A leucine in a loop of the target, a thioesterase domain-containing protein, was the landmark of this site. The starting nanobody rested its framework against it, while its CDR loops reached across a neighbouring strand and helices.

Target sequence: MKKDALAGHLGIKLLEVKSGYAKATVKITKQLLNGAGVTHGGTIFSLADVVLAAASNSHGPLALALDVNIHFLKTTKEGAILTATATEDNLTRKTGLYRMEVKDDRDTLIAIAEGLVYRMDN

Starting nanobody: QVQLQESGGGLVQAGGSLRLSCTTSGFTSTTGIMSWFRQAPGEEREFVGRILLSDGDTRYADSVKGRFTISRDNAKNTFYLQMNSLKTEDTAVYYCAARLGDKTGMYWGQGTQVTVSS

In silico complex, binder last:
């Protein structure tokens, strides 16, 4: 319940959901910065997580993340518009593997992530 | 605030048909996933089918494929689950659920009971 509210508090919006694919965006406000004045890594991770959840659940059965790794490649600042996508690299009855890319409004790669999900037989 | 309300459940004989409704309010998103799940007593919740909001693409669990159909009526803000050729194994509480583009997380209705008698 509380985790479902986090993306809403951050202002994350889903732009697209298709089978095995999702896209979402967020505008970086002052509240989303870290102590150094750049975009908080948790904000970037939350954006990647939203697209992972949407893409992995797009087939219908519920899916929960088992493992997520992320590499933060470039900093961004207040006013940046970040866009994340998730694409499906592999799907089995019980698992899904997704790649997430986060880019800014100049199409610069900000972060890349990989997520493994457990698919529930629902 | 997002609200989902199921209706149309009841008692039906095997081989019969029933249509469930999921009336929605509190969102206007054209992106997301609307799904039906079911749960029989003592069992885990089971996926039944889903429709993508953007293009209407549908997908069904193997156990109901060919017998159940999801549709929508945008004017009534309602999604339907048409259940044909019902079997006693279809007896369950049926839930609609949504993952929406302008909201976060997953929203669930309260459920409607379907009982299929022999």
């Amino acid at each position: 319940m509380k985790k479902d509210a986090l993306a809403g508090h951050l202002g994350i919006k889903l732009l697209e959901v298709k089978s095995g694919y999702a896209k979402a965006t967020v505008k970086i406000t002052k509240q989303l910065l870290n102590g150094a004045g750049v975009t908080h890594g948790g904000t970037i991770f939350s954006l990647a997580d939203v697209v992972l959840a949407a893409a992995s659940n797009s087939h219908g059965p519920l899916a929960l993340a088992l493992d997520v790794n992320i590499h933060f490649l470039k900093t961004t600042k207040e006013g940046a518009i970040l866009t994340a996508t998730a694409t499906e690299d592999n799907l089995t009855r019980k698992t899904g593997l997704y790649r997430m890319e986060v880019k800014d409004d100049r199409d610069t790669l900000i972060a890349i992530a990989e997520g493994l999900v457990y698919r529930m037989d629902n | 605030q997002v609200q989902l309300q199921e209706s149309g459940g009841g008692l039906v004989q095997a081989g019969g048909s029933l249509r469930l409704s999921c009336t929605t309010s509190g969102f206007t998103s054209t992106t997301g996933i609307m799904s039906w799940f079911r749960q029989a007593p003592g069992e885990e919740r089971e996926f039944v089918g889903r429709i993508l909001l953007s293009d209407g693409d549908t997908r069904y669990a193997d156990s109901v494929k060919g017998r159940f159909t999801i549709s929508r009526d945008n004017a009534k803000n309602t999604f339907y689950l048409q259940m044909n050729s019902l079997k006693t194994e279809d007896t369950a509480v049926y839930y609609c659920a949504a993952r929406l583009g302008d909201k976060t997380g997953m929203y669930w209705g309260q459920g409607t009971q379907v009982t299929v008698s022999s």

All structures and binding effects here were computed, so none should be taken as an experimental result.

That leucine was target Leu62, met by binder Phe37, Met106 and Trp108. Each mutant was made from the current lead, meaning the best binder up to that point.

The first mutant changed Gly32 to Met, Leu52 to Ile, Ser54 to Thr and Asp57 to Glu. Leu52 had rested on target Lys18, Gly32 and Ser54 had grazed target Val17, and Asp57 had brushed target Ser19. With these mutations, predicted binding appeared greatly diminished. No reliable pose emerged, and this mutant alone could not show which mutation was responsible.

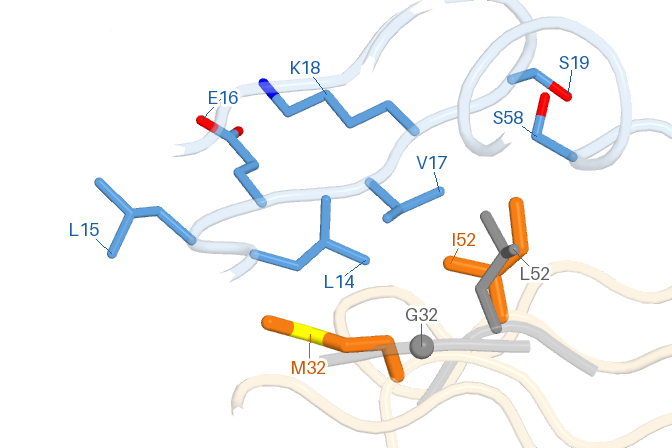
Leu52 to Ile and Gly32 to Met near target Val17 and Lys18, with old side chains gray, new ones orange and target residues blue. These views use one predicted model apiece and draw its polar contacts as dashes; some don't hold up in repeat predictions, and the text doesn't count them.

Gly32 to Met was then tried alone, at the edge of target Val17. Modeling suggested that the binder lost much of its affinity. Again it had no dependable pose, so this mutation was enough to do the damage. CDR1 may have needed glycine's small size or backbone freedom beside the target strand.

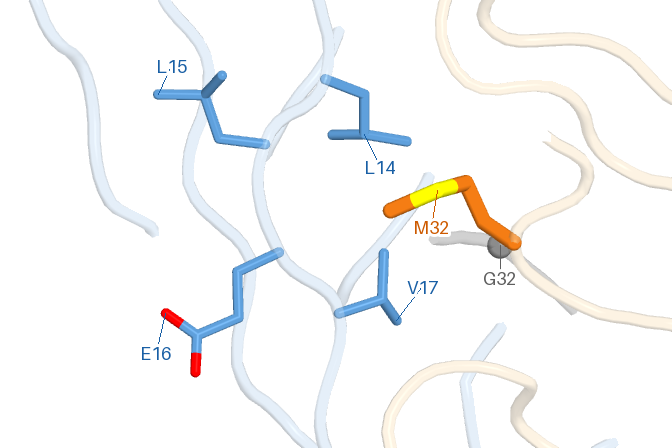
Gly32 to Met beside target Leu14 through Val17.

In CDR2, Arg50 to Ser was paired with Asp57 to Arg. Arg50 had hydrogen bonded to target Ser19 and the Ser58 backbone and lain against Gly60, while Asp57 only skimmed Ser19. The modelled complex was likely far looser than with the current lead. The binder could not be placed with confidence. Serine was probably too short for those bonds, and an arginine elsewhere apparently did not substitute.

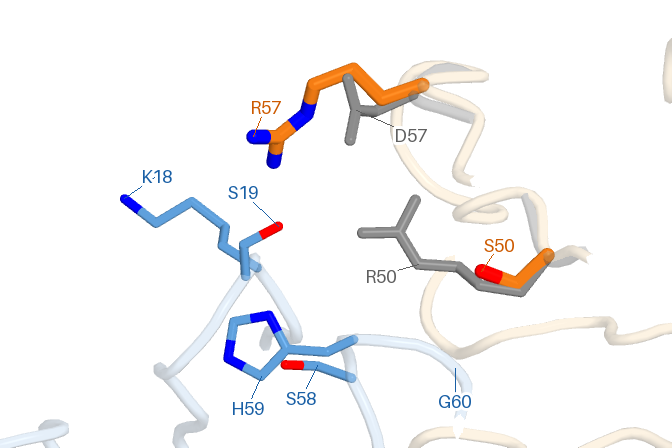
Arg50 to Ser and Asp57 to Arg, laid onto the earlier pose near target Ser19, Ser58 and Gly60.

Asp102 to Glu lengthened a CDR3 acid that had no lasting target contact. Predicted binding was preserved. Glutamate found no partner either. Elsewhere, binder Tyr107 met target Lys3 and binder Met106 left target Leu62. The starting design remained the current lead.

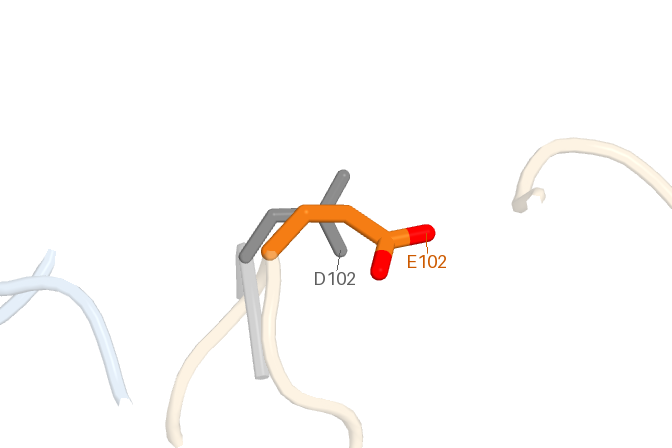
Asp102 to Glu, with no target residue close enough to draw.

Next door, Lys103 to Arg replaced another side chain that stood clear of the target. This binder was a comparable hit in the predictions and was not kept. Arginine also stayed unengaged, and new contacts from binder Tyr107 and Trp108 to target Lys3 and Met1 brought no evident benefit.

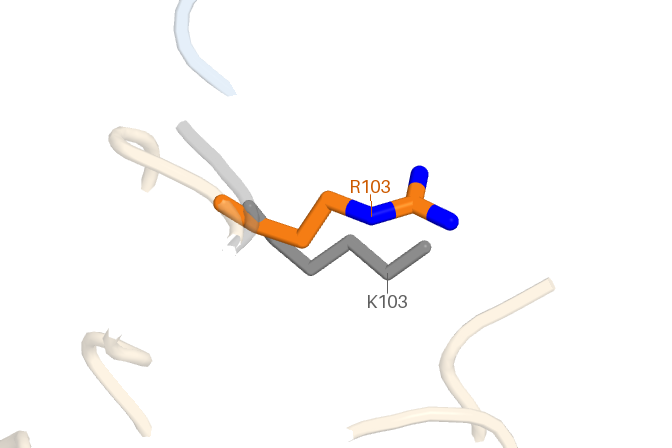
Lys103 to Arg, with no target residue in drawing range.

Arg99 to Phe came with Thr104 to Ala. Arg99 had touched target Ala54, while Thr104 had touched target Ala7 and hydrogen bonded to the Asp4 backbone. The binder bearing both was predicted to outperform the current lead, and replaced it. Phe99 covered target Leu14, Ala53 and Ala54, and Ala104 met target Val50. This nonpolar patch plausibly suited the new side chains better than a charge and a hydroxyl, though neither mutation was tested alone.

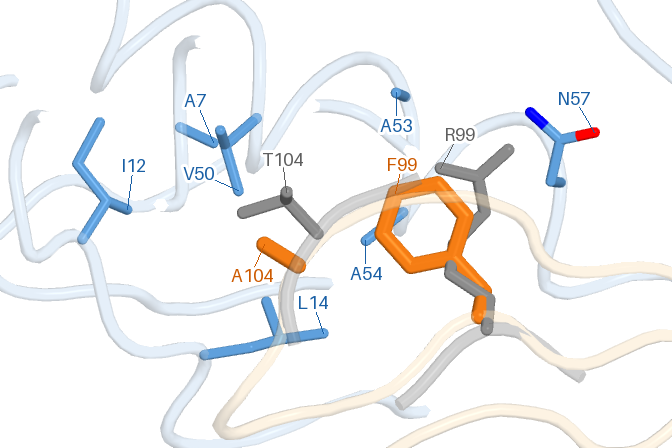
Arg99 to Phe and Thr104 to Ala among target Leu14, Val50, Ala53 and Ala54.

Lys103 to Arg returned on this background, where the lysine still had no steady partner. In its presence, predicted binding appeared enhanced, and it was carried forward. Arg103 lay against target Asp4 and formed a salt bridge with it. The mutations at 99 and 104 had presumably repositioned the loop, bringing the acid within reach of a previously neutral substitution.

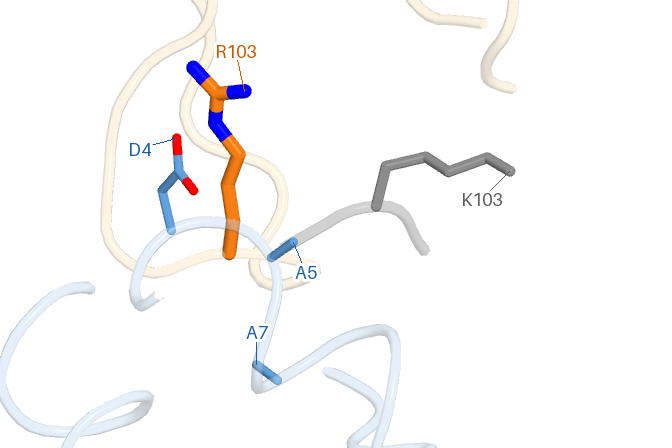
Lys103 to Arg near target Asp4, Ala5 and Ala7, with the old binder laid onto the new pose.

The next mutant combined Thr31 to Glu, Ser54 to Trp, Phe99 to Ile and Asp102 to Ile. Thr31 had touched target Leu14 and Leu15, bonding to the Leu14 backbone, and Ser54 had grazed target Val17. Phe99 had covered target Ala53 and Ala54, and Asp102 had shared a backbone hydrogen bond with target Gly8. Modeling indicated a large loss of affinity. No trustworthy pose remained to explain it, although removing the aromatic ring or crowding the strand could have contributed.

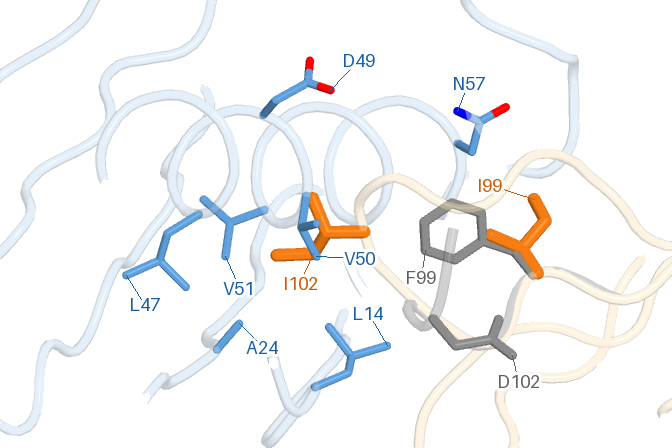
Asp102 to Ile and Phe99 to Ile, laid onto the earlier pose near target Leu14, Val50 and Asn57.

Gly101 to Ala added a methyl where CDR3 had lightly touched target Ala7, Ile12, Leu14 and Val50. The computed complex was likely looser than with the current lead. Ala101 gained packing and a backbone hydrogen bond with target Leu14, but binder Thr31 and Asp102 lost their hydrogen bonds and Arg103 its packing on target Asp4. In this loop, accommodating the methyl seemed to cost more than it returned.

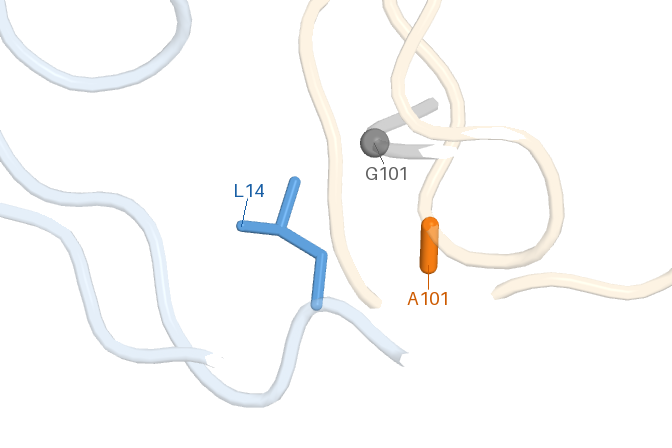
Gly101 to Ala beside target Leu14, with the old binder laid onto the new pose.

Another mutant carried Thr31 to Ser, Gly32 to Lys, Phe99 to Met and Leu100 to Trp. Thr31 had bonded to target Leu14, which Gly32 and Leu100 only brushed, and Phe99 had sat on target Ala53 and Ala54. Predicted binding was sharply diminished. The pose shifted, with Lys32 lying along target Leu14, Leu15 and Val17, Ser31 disengaged, and Met99 keeping only Ala54. Trp100 still just grazed Leu14. This fitted a need for glycine at 32 without isolating it.

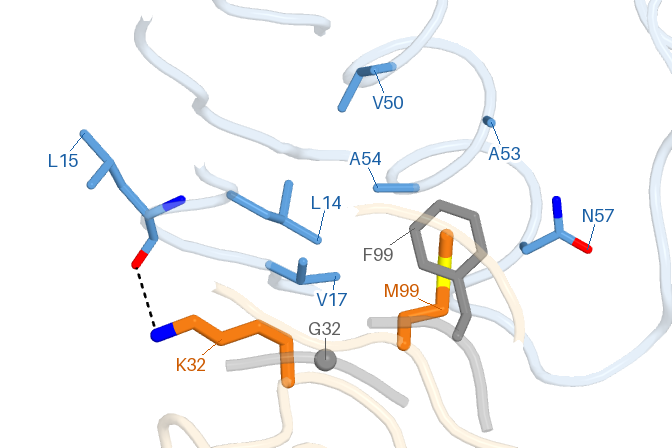
Phe99 to Met and Gly32 to Lys near target Leu14, Leu15, Val17 and Ala54.

Arg103 to Tyr and Met106 to Val altered the partners of target Asp4 and Leu62, respectively. This binder was a weaker predicted hit than the current lead. Tyr103 settled against target Ala5, Ala7 and Gly8 without the salt bridge, and binder Asp102 lost its bond to Gly8. Val106 made no steady contact, probably being too short to reach Leu62.

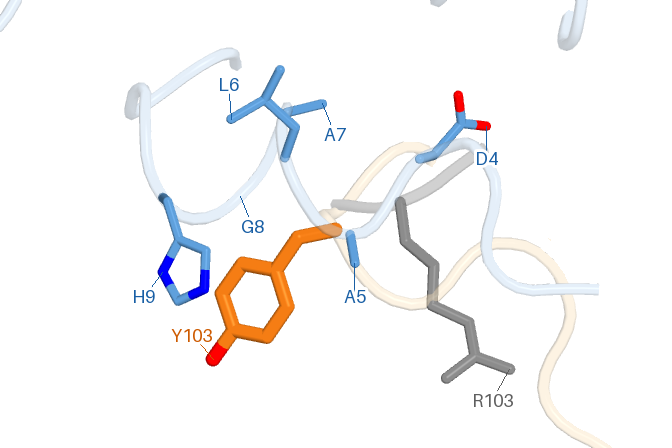
Arg103 to Tyr beside target Asp4, Ala5, Ala7 and Gly8.

Arg103 to Tyr was also tried with Thr31 to Ile, Met34 to Leu and Leu53 to Val. Arg103 had held target Asp4 and Thr31 target Leu14 and Leu15, while the others had no steady contacts. In the model, this binder performed like the current lead, which stayed. Ile31 disengaged and Tyr103 touched target Ala5, while binder Leu52 and Ala104 gained target Ser58 and Asp49. Those gains may have compensated, but neither the salt bridge nor Thr31 looked indispensable.

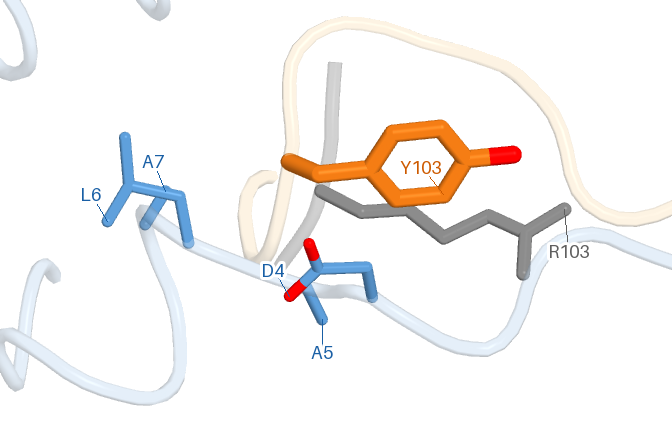
Arg103 to Tyr near target Asp4 through Ala7.

Met34 to Leu was then made alone, at a CDR1 position away from the contact surface. With this mutation, predicted binding appeared unaffected, and it was not kept. Leucine likewise left the target alone, as expected of a conservative swap outside the interface.

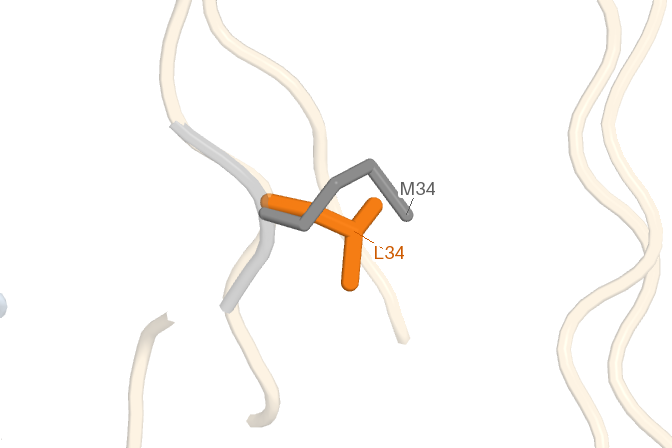
Met34 to Leu, with no target residue near enough to show.

Ile33 to Ser changed the CDR1 side chain nestled against target Val17, Asn57 and Ser58. Modeling suggested that the binder lost a great deal of affinity. Ser33 held none of those contacts, so a small polar group probably left the space between strand and helix unfilled.

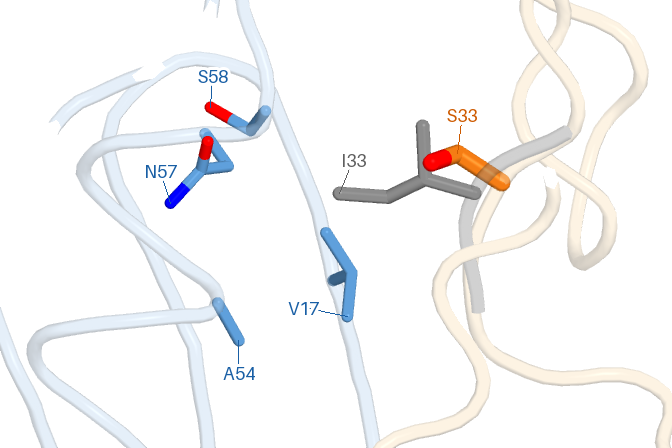
Ile33 to Ser among target Val17, Ala54, Asn57 and Ser58.

A CDR3 mutant combined Leu100 to Thr, Gly101 to Ala, Asp102 to Glu and Met106 to Phe. Leu100 and Gly101 had skimmed target Leu14, Asp102 had bonded to target Gly8, and Met106 had leaned on target Leu62. The predicted complex was likely tighter, and this mutant became the current lead.

Ala101 fitted against target Ile12, Lys13 and Leu14, and Phe106 spanned target Asn57 and Leu62, while Thr100 stayed peripheral. Glu102 kept the backbone bond and packed against Gly8, though it sat near the like-charged target Asp4, on which binder Arg103 no longer rested. Broader packing plausibly outweighed those costs. No single mutation could be credited, especially as Ala101 alone had been unfavorable.

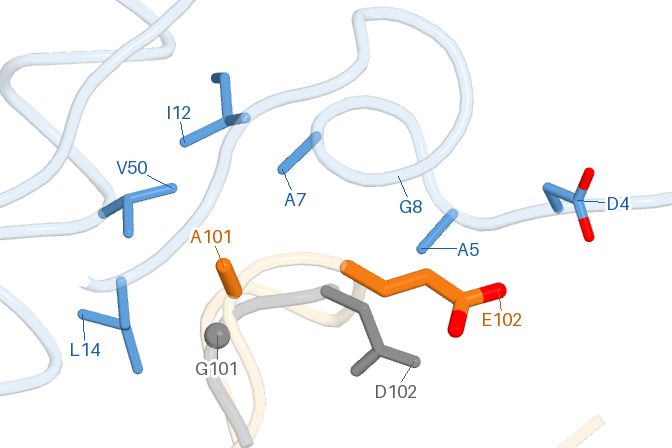
Gly101 to Ala and Asp102 to Glu near target Asp4, Gly8, Ile12 and Leu14.

Leu52 to Val shortened the CDR2 side chain lying on target Lys18. Predicted binding was diminished. Val52 merely grazed target Val17, suggesting that leucine's extra length was needed to reach the lysine.

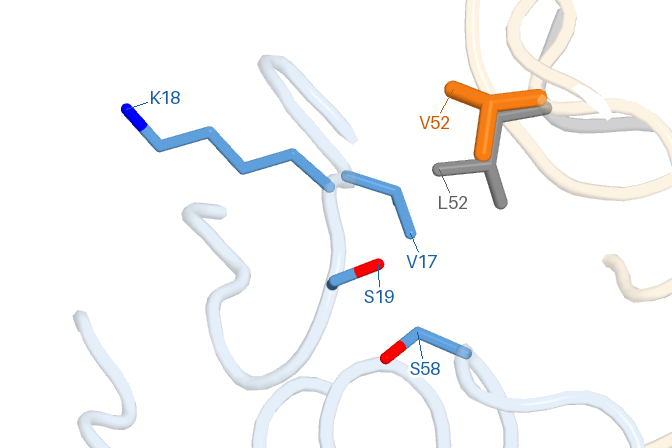
Leu52 to Val beside target Val17, Lys18 and Ser19.

Arg50 to Asn, Leu52 to Asp, Asp57 to Glu and Glu102 to Tyr came together. Arg50 had bonded to target Ser19 and Ser58, Leu52 had touched target Lys18, Asp57 had brushed Ser19, and Glu102 had bonded to target Gly8. This binder was a far weaker predicted hit than the current lead. With no credible pose, the cause stayed uncertain, though the result echoed the earlier removal of Arg50.

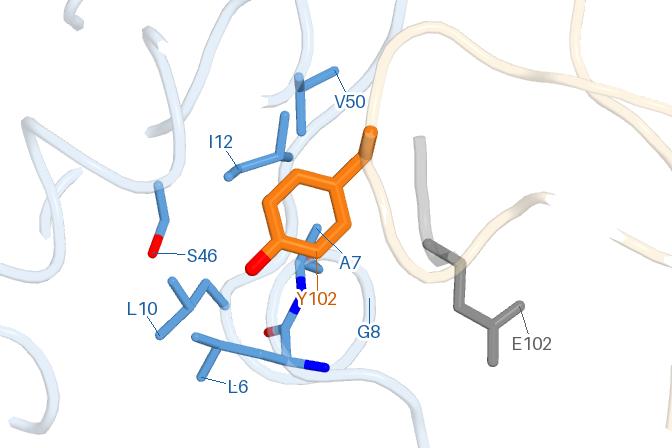
Glu102 to Tyr, laid onto the earlier pose near target Ala7, Gly8 and Ile12.

Ile33 to Phe enlarged the side chain facing target Val17, Asn57 and Ser58. The binder bearing it was predicted to underperform the current lead. Phe33 kept the same partners, but binder Thr31 lost its bond to target Leu14, and binder Ala101 left target Ile12 and Lys13. Despite some new packing elsewhere, the ring probably nudged nearby residues out of place.

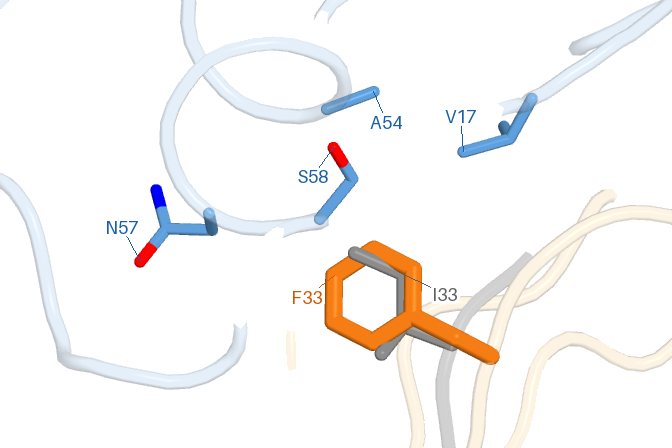
Ile33 to Phe among target Val17, Ala54, Asn57 and Ser58.

The best design overall carried Arg99 to Phe, Leu100 to Thr, Gly101 to Ala, Asp102 to Glu, Lys103 to Arg, Thr104 to Ala and Met106 to Phe, all in CDR3. It was predicted to bind far better than the start, with a confidently modelled interface.

Final nanobody: QVQLQESGGGLVQAGGSLRLSCTTSGFTSTTGIMSWFRQAPGEEREFVGRILLSDGDTRYADSVKGRFTISRDNAKNTFYLQMNSLKTEDTAVYYCAAFTAERAGFYWGQGTQVTVSS

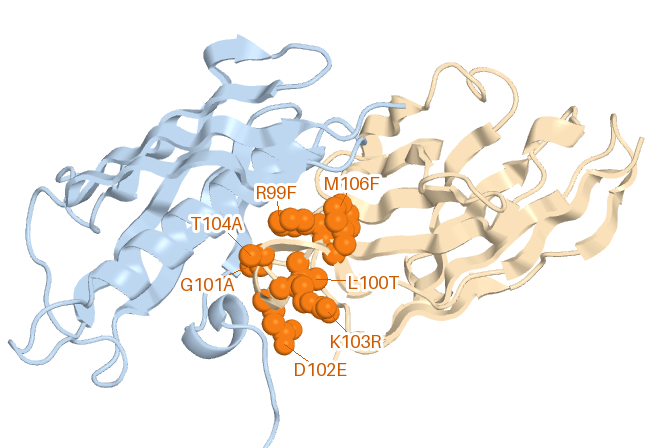
The final complex, with the target pale blue, the binder pale orange and side chains that differ from the start as orange spheres.

For this target, the predictions favored a nonpolar CDR3 face, built from mutations that helped in groups: Phe99 over target Leu14, Ala53 and Ala54, a small residue at 104, and Phe106 joining binder Phe37 and Trp108 around target Leu62. Ala101 and Arg103 depended on the surrounding loop, and Arg103 was not among the final steady contacts. Outside CDR3, they favored glycine at 32, a medium-sized hydrophobe such as isoleucine at 33, leucine at 52 against target Lys18, and arginine at 50 bonding to target Ser19 and Ser58, although Arg50 was never mutated alone. They argued against bulk at 32, a small polar residue or a ring at 33, and shorter side chains at 50, 52 and probably 106.